Scientist: The target is UPF0145 protein VC_A0951, from bacteria.

Target sequence: MIVTTTPNIEGKRIVRYCGVIAGEAILGANIFKDLSAGIRDIVGGRSGTYERELEKARAIALEELQQHAVALGANAVVGIDLDYETFGKANGMLMVSVSGTAVVVE

Starting binder: PSPKTVFTRKEMIEAFKIMLEIVDAIPLKEIKEKSIDEVAELAEKNGVEADEIMLYSAIADILAMTEGIDDAEEAKELFRETLKELQ

Here is the predicted structure of the unmutated complex.
């Protein structure tokens, strides 16, 4: 399935707008706390570990988005936007969200 | 088992419900003093029903979110407020 930030897919025509969809993933407090504690500011060895967890979160959010698209009968998602939001106060978590428009293209 | 680090919204909602059950059943001081394995056993003994990975994940999140919080009622209120944000 094509998933893109662009509003259209070059060489294809949108024949149906299936709806606005979103996918989300959350970095738990046990990993987000290390990220937010500024470990990256202290030592040059701070790590790809937090980046890997963010990559997992983005991948899960994108997979959820695509599952919603399939459920709506779409074959593509256009106009996607990736967003990061903290919640749960100072000891909180990070929500990774992706939104987009499920479409059928030909 | 290793606790989860990344959750779907559904999984996080479930995790917070399990966290509330654990802090209702086990004094927060014991949760902080014992190993995760010991807390998981106590939770199961006290009737907390959860998938093993989710149980361990909930305990890890309690410990992380309650750093600097010693009062169990303060911890529960934080969890309830966060759960409202998710729902």
């Amino acid at each position: 399935m094509i998933v893109t930030t662009t509003p259209n897919i070059e060489g294809k025509r949108i024949v149906r707008y299936c709806g606005v969809i979103a996918g989300e993933a959350i970095l738990g407090a046990n990993i987000f706390k290390d990220l937010s504690a500024g470990i990256r500011d202290i030592v040059g060895g701070r790590s790809g570990t937090y980046e890997r967890e963010l990559e997992k979160a983005r991948a899960i959010a994108l997979e959820e988005l695509q599952q919603h698209a399939v459920a709506l009968g779409a074959n593509a998602v256009v106009g996607i936007d990736l967003d990061y939001e903290t919640f749960g106060k100072a000891n909180g978590m990070l929500m990774v969200s992706v939104s987009g428009t499920a479409v059928v293209v030909e | 088992p290793s606790p989860k680090t990344v959750f779907t919204r559904k999984e996080m909602i479930e995790a917070f419900k399990i966290m509330l059950e654990i802090v209702d059943a086990i004094p927060l001081k014991e949760i902080k003093e014992k190993s995760i394995d010991e807390v998981a056993e106590l939770a199961e003994k006290n009737g907390v029903e959860a998938d093993e990975i989710m149980l361990y994940s909930a305990i890890a999140d309690i410990l992380a979110m309650t750093e600097g919080i010693d009062d169990a009622e303060e911890a529960k209120e934080l969890f309830r407020e966060t759960l409202k944000e998710l729902q």

All structures and outcomes here are judged from computed predictions, with nothing measured in a lab.

What do V6T, F16W and A64Y do to the binder?

Colleague: The variant ranks far worse and has no reliable docked structure. In the parent, V6 touches the target's A57 and I60, F16 its M93, and A64 its A29 and N30. Tyrosine may overfill alanine's space, but no mutation is isolated.

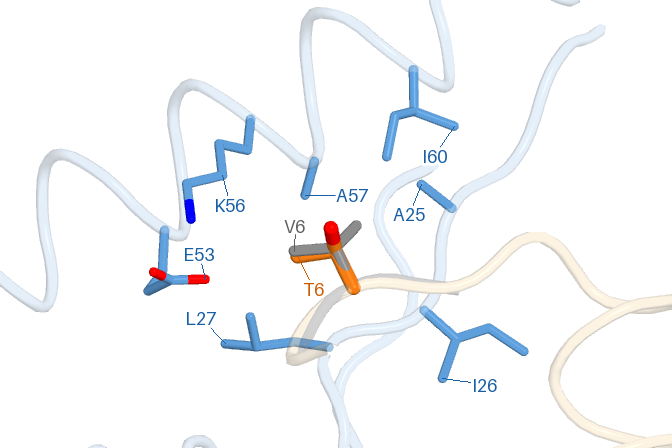
V6T near target A57 and I60, with old side chains gray, new ones orange and target residues blue. In every panel, a dashed line is a polar contact in that particular model; the text follows the consensus of the predictions, so the two can differ.

Scientist: What about R9K, A64I and L78I?

Colleague: They are computed to be unfavorable. In the first helix, K9 touches target E24 but loses arginine's salt bridge. I78 still meets target K89. I64 additionally reaches target K33, while binder D61 loses its hydrogen bond to the target's A29 backbone.

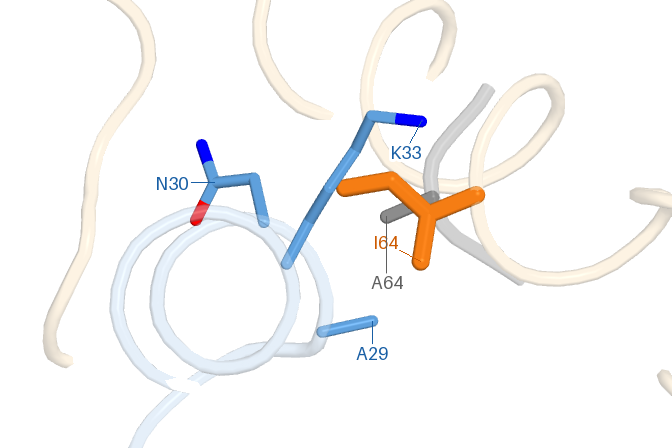
A64I beside target A29, N30 and K33.

Scientist: And K4Y, A64V and L78R?

Colleague: That variant ranks much worse, and its placement is uncertain. The parent's K4 bonds to target N30 through its backbone, which tyrosine could also do. Valine might crowd target A29 and N30, or arginine repel target K89.

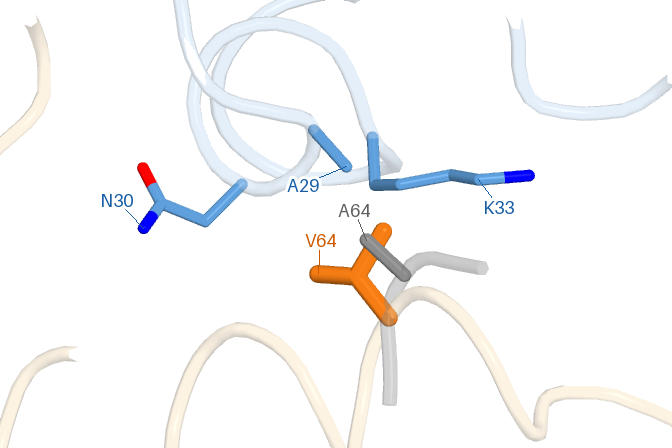
A64V with target A29, N30 and K33.

Scientist: How does A64I fare alone?

Colleague: It is predicted to diminish binding sharply. Isoleucine adds contact with target K33, but binder A60 leaves target N30, and binder D61 and E67 lose backbone bonds to target A29 and N91. The branched side chain probably pushes the fourth helix away. Why it costs less alongside R9K and L78I is unclear.

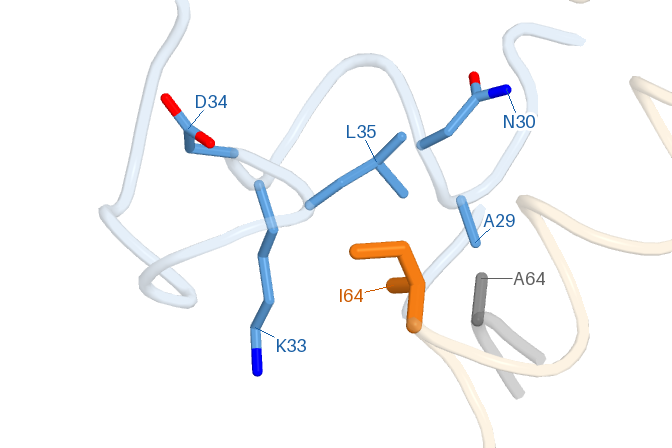
A64I among target A29, N30, K33, D34 and L35.

Scientist: Take F7E, R9Y and D61A.

Colleague: The combination is computed to be strongly unfavorable, with no trustworthy binding geometry. It removes the ring lying against target G28, the charge pairing with E24, and the carboxylate bonding to the target's A29 and N30 backbone. Any of these could matter.

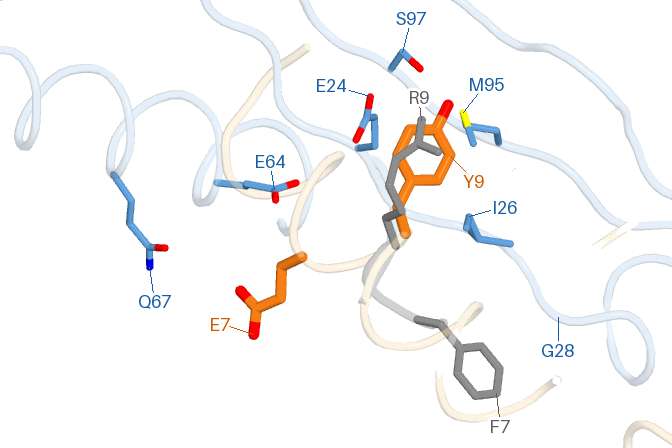
R9Y and F7E laid onto the parent's pose, near target E24, I26 and G28.

Scientist: What happens with E67W?

Colleague: It ranks worse. In its loop, binder E67 forms a salt bridge with target K33 and a backbone bond to N91. Tryptophan only grazes N91, so the lost charge pairing is a plausible cause.

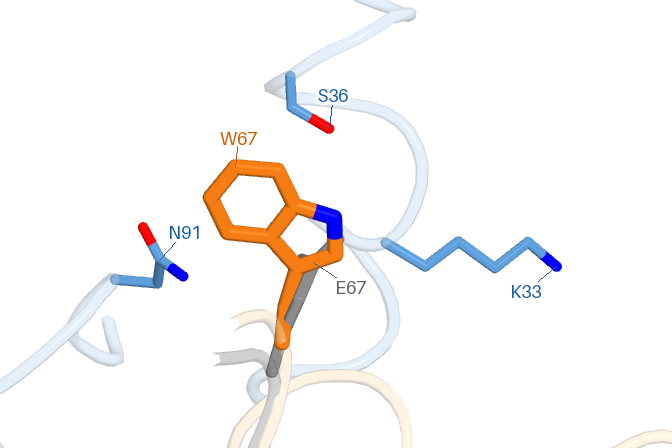
E67W near target K33, S36 and N91.

Scientist: And M65T, in the fourth helix?

Colleague: That is predicted to diminish binding. Methionine rests against target A29 and M93, and its backbone bonds to N91. Threonine keeps only a touch on N91, and is probably too short and polar for this hydrophobic patch.

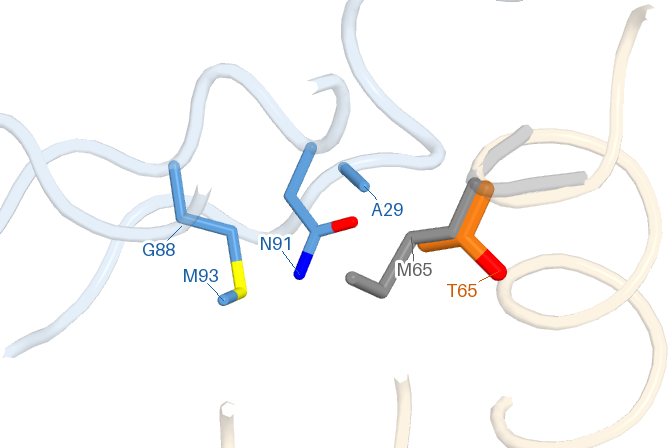
M65T with target A29, N91 and M93.

Scientist: What do V6K, A60L and E85R give?

Colleague: A far worse ranking, with no dependable model of the complex. Lysine brings charge toward the target's nonpolar A57 and I60, and leucine adds bulk by its N30. Binder E85 only brushes target F87 and G88. The effects cannot be separated.

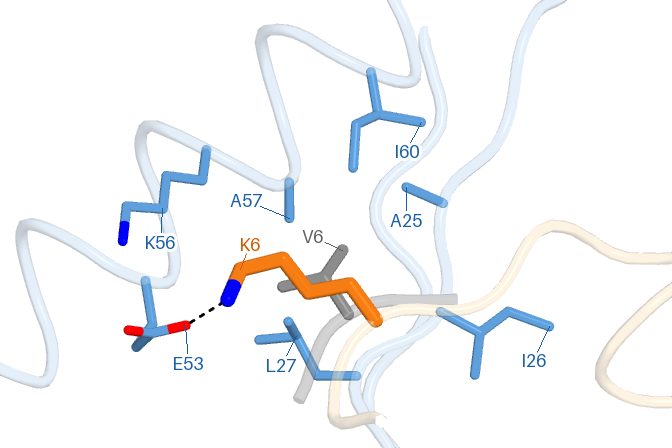
V6K near target E53, K56, A57 and I60.

Scientist: How about F16W, D61E and E85L?

Colleague: These are computed to be roughly neutral. W16 still meets target M93. E61 keeps the bonds to the target's A29 and N30 backbone and reaches G28. L85 contacts target F87, which binder T82 leaves. This suggests F16W alone does not explain the first variant's result.

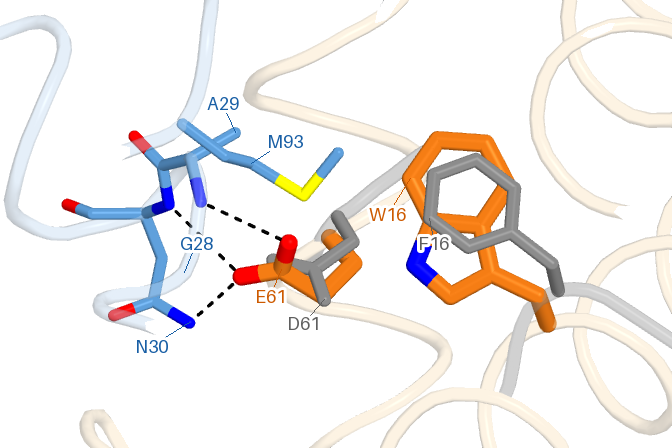
D61E and F16W with target G28, A29, N30 and M93.

Scientist: And F7Y, D61H and E85D?

Colleague: The ranking is about level with the parent. Y7 preserves the backbone pairing with target I26 and the contact with G28. H61 bonds to the target's A29 backbone but no longer to N30's, and D85 makes no lasting contact. Position 61 apparently need not be acidic.

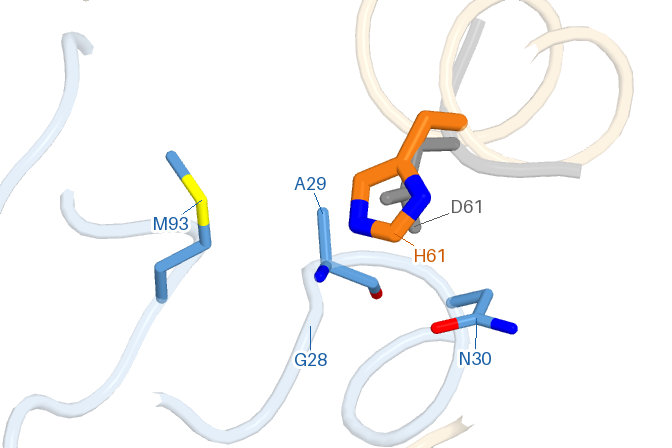
D61H near target G28, A29 and N30.

Scientist: What does L78F do in the last helix?

Colleague: It is computed to be unfavorable. Phenylalanine touches target K89 as leucine does, but binder D61 loses its bonds to the target's A29 and N30 backbone. The ring may shift how the binder sits.

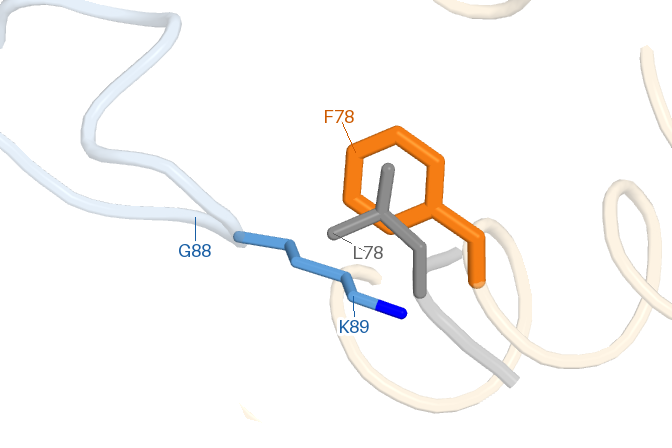
L78F beside target G88 and K89.

Scientist: Consider K4E, A60S and E67Q.

Colleague: Together they are predicted to diminish binding greatly. E4 retains the backbone bond to target N30, and S60 adds a hydrogen bond to it. Q67 loses the salt bridge and hardly reaches target K33. That echoes E67W, though the charge reversal at position 4 may contribute.

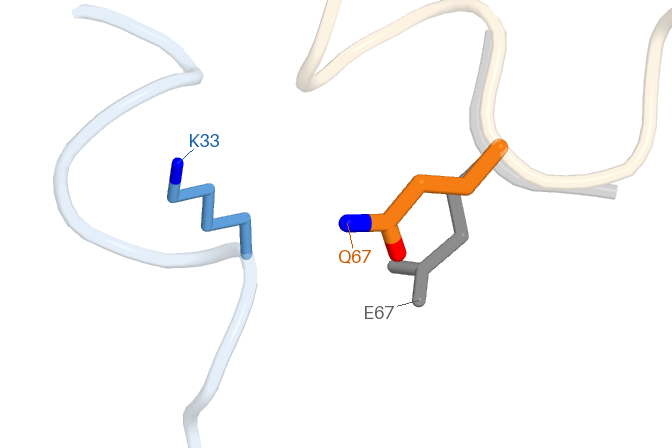
E67Q with target K33.

Scientist: What about F16P?

Colleague: It ranks far worse, and the docking is unreliable. Proline removes the ring touching target M93 and, lacking a backbone NH, probably disrupts the binder's first helix.

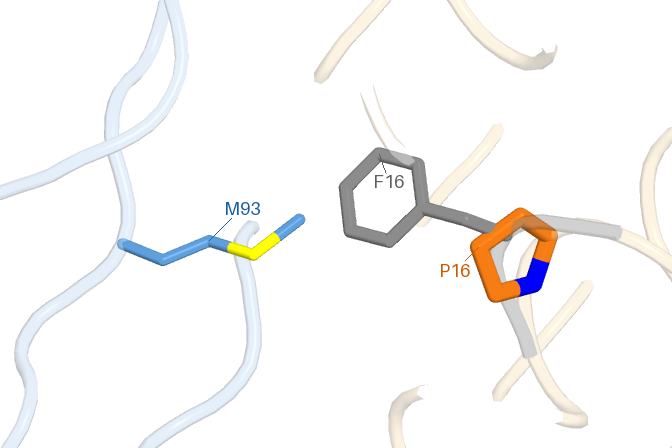
F16P near target M93.

Scientist: And M12Y, in that same helix?

Colleague: It is predicted to boost binding and becomes the parent. Methionine touches target I26 and M93. Tyrosine keeps both, adds G28 and F87, and hydrogen-bonds to the A29 backbone, while binder D61 gives up its bond there. The ring seems to fill a hydrophobic hollow while its hydroxyl finds a polar partner.

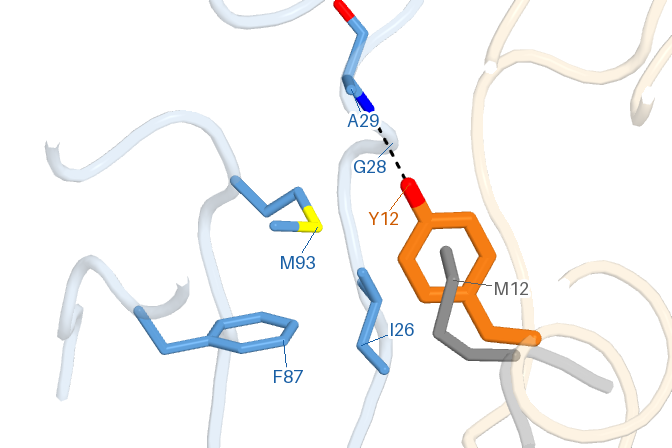
M12Y among target I26, G28, A29, F87 and M93.

Scientist: From that parent, what do F7Y, R9Q and Y12S do?

Colleague: They are computed to be highly unfavorable. Y7 keeps its contacts, but Q9 loses the salt bridge to target E24, and S12 just skims target I26. Emptying the hollow and removing the charge are both plausible causes.

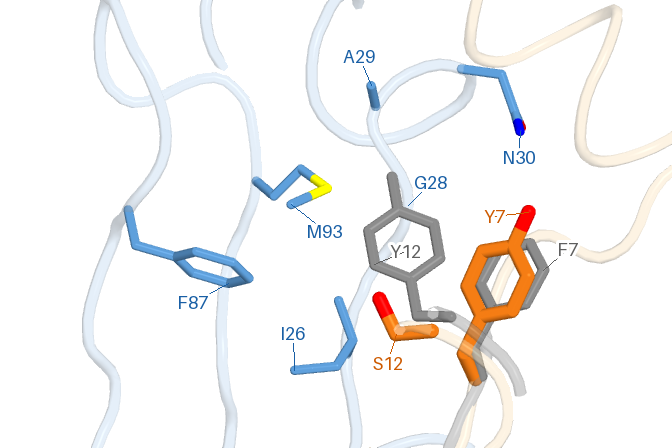
Y12S and F7Y near target I26, G28, A29, F87 and M93.

Scientist: And F7L, R9Q and A64L?

Colleague: This variant ranks much worse, without a credible bound arrangement. It removes the ring by target G28 and the charge facing E24, and enlarges the alanine against target A29. Crowding would fit A64I, but leucine is not isolated.

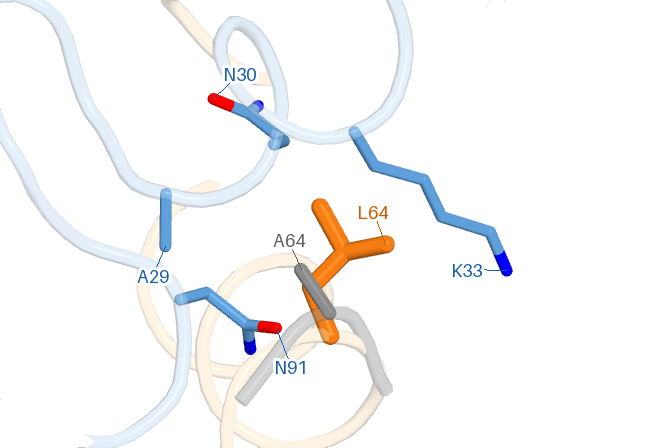
A64L with target A29, N30, K33 and N91.

Scientist: What comes of A60S, D61N and L63A?

Colleague: The variant ranks better and is carried forward. S60 adds a hydrogen bond to target N30. N61 still touches N30 but trades aspartate's bonds there for one to the target's A29 backbone. Position 63 has no persistent target contact before or after. Compact polar groups seem to suit this site, though no mutation earns the credit alone, and A60S also appears in a much worse variant.

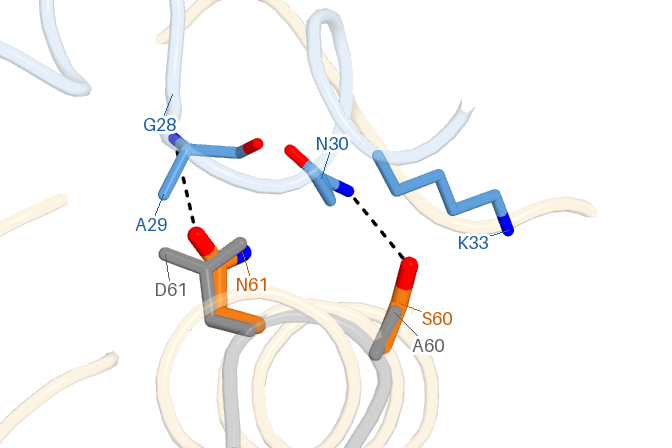
D61N and A60S near target G28, A29, N30 and K33.

Scientist: Which design is best overall?

Colleague: That one, carrying M12Y, A60S, D61N and L63A. It ranks far better than the start, with a confidently predicted interface.

Final binder: PSPKTVFTRKEYIEAFKIMLEIVDAIPLKEIKEKSIDEVAELAEKNGVEADEIMLYSAISNIAAMTEGIDDAEEAKELFRETLKELQ

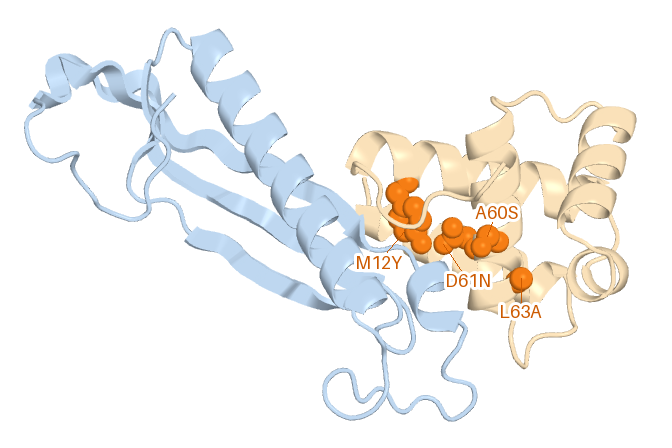
The final complex, with the target pale blue, the binder pale orange and the changed side chains as orange spheres.

Scientist: So what does this target want from a binder?

Colleague: The predictions favor a loop whose backbone, at binder T5 and F7, pairs with target G28 and I26, with an aromatic side chain at 7, valine at 6 against the target's helix, and arginine at 9 facing E24. The best-supported gain is tyrosine at 12, spanning target I26, F87 and M93 while bonding to the A29 backbone.

Against target A29 and N30, they favor compact hydrogen-bonding residues at binder 60 and 61, alanine at 64 and methionine at 65. Binder L78, T82 and L86 meet target K89, M93 and F87. Glutamate at 67 seems worth keeping, although its salt bridge is absent from the final model.

They disfavor bulk at 64, threonine at 65, large rings at 67 or 78, and proline within the first helix.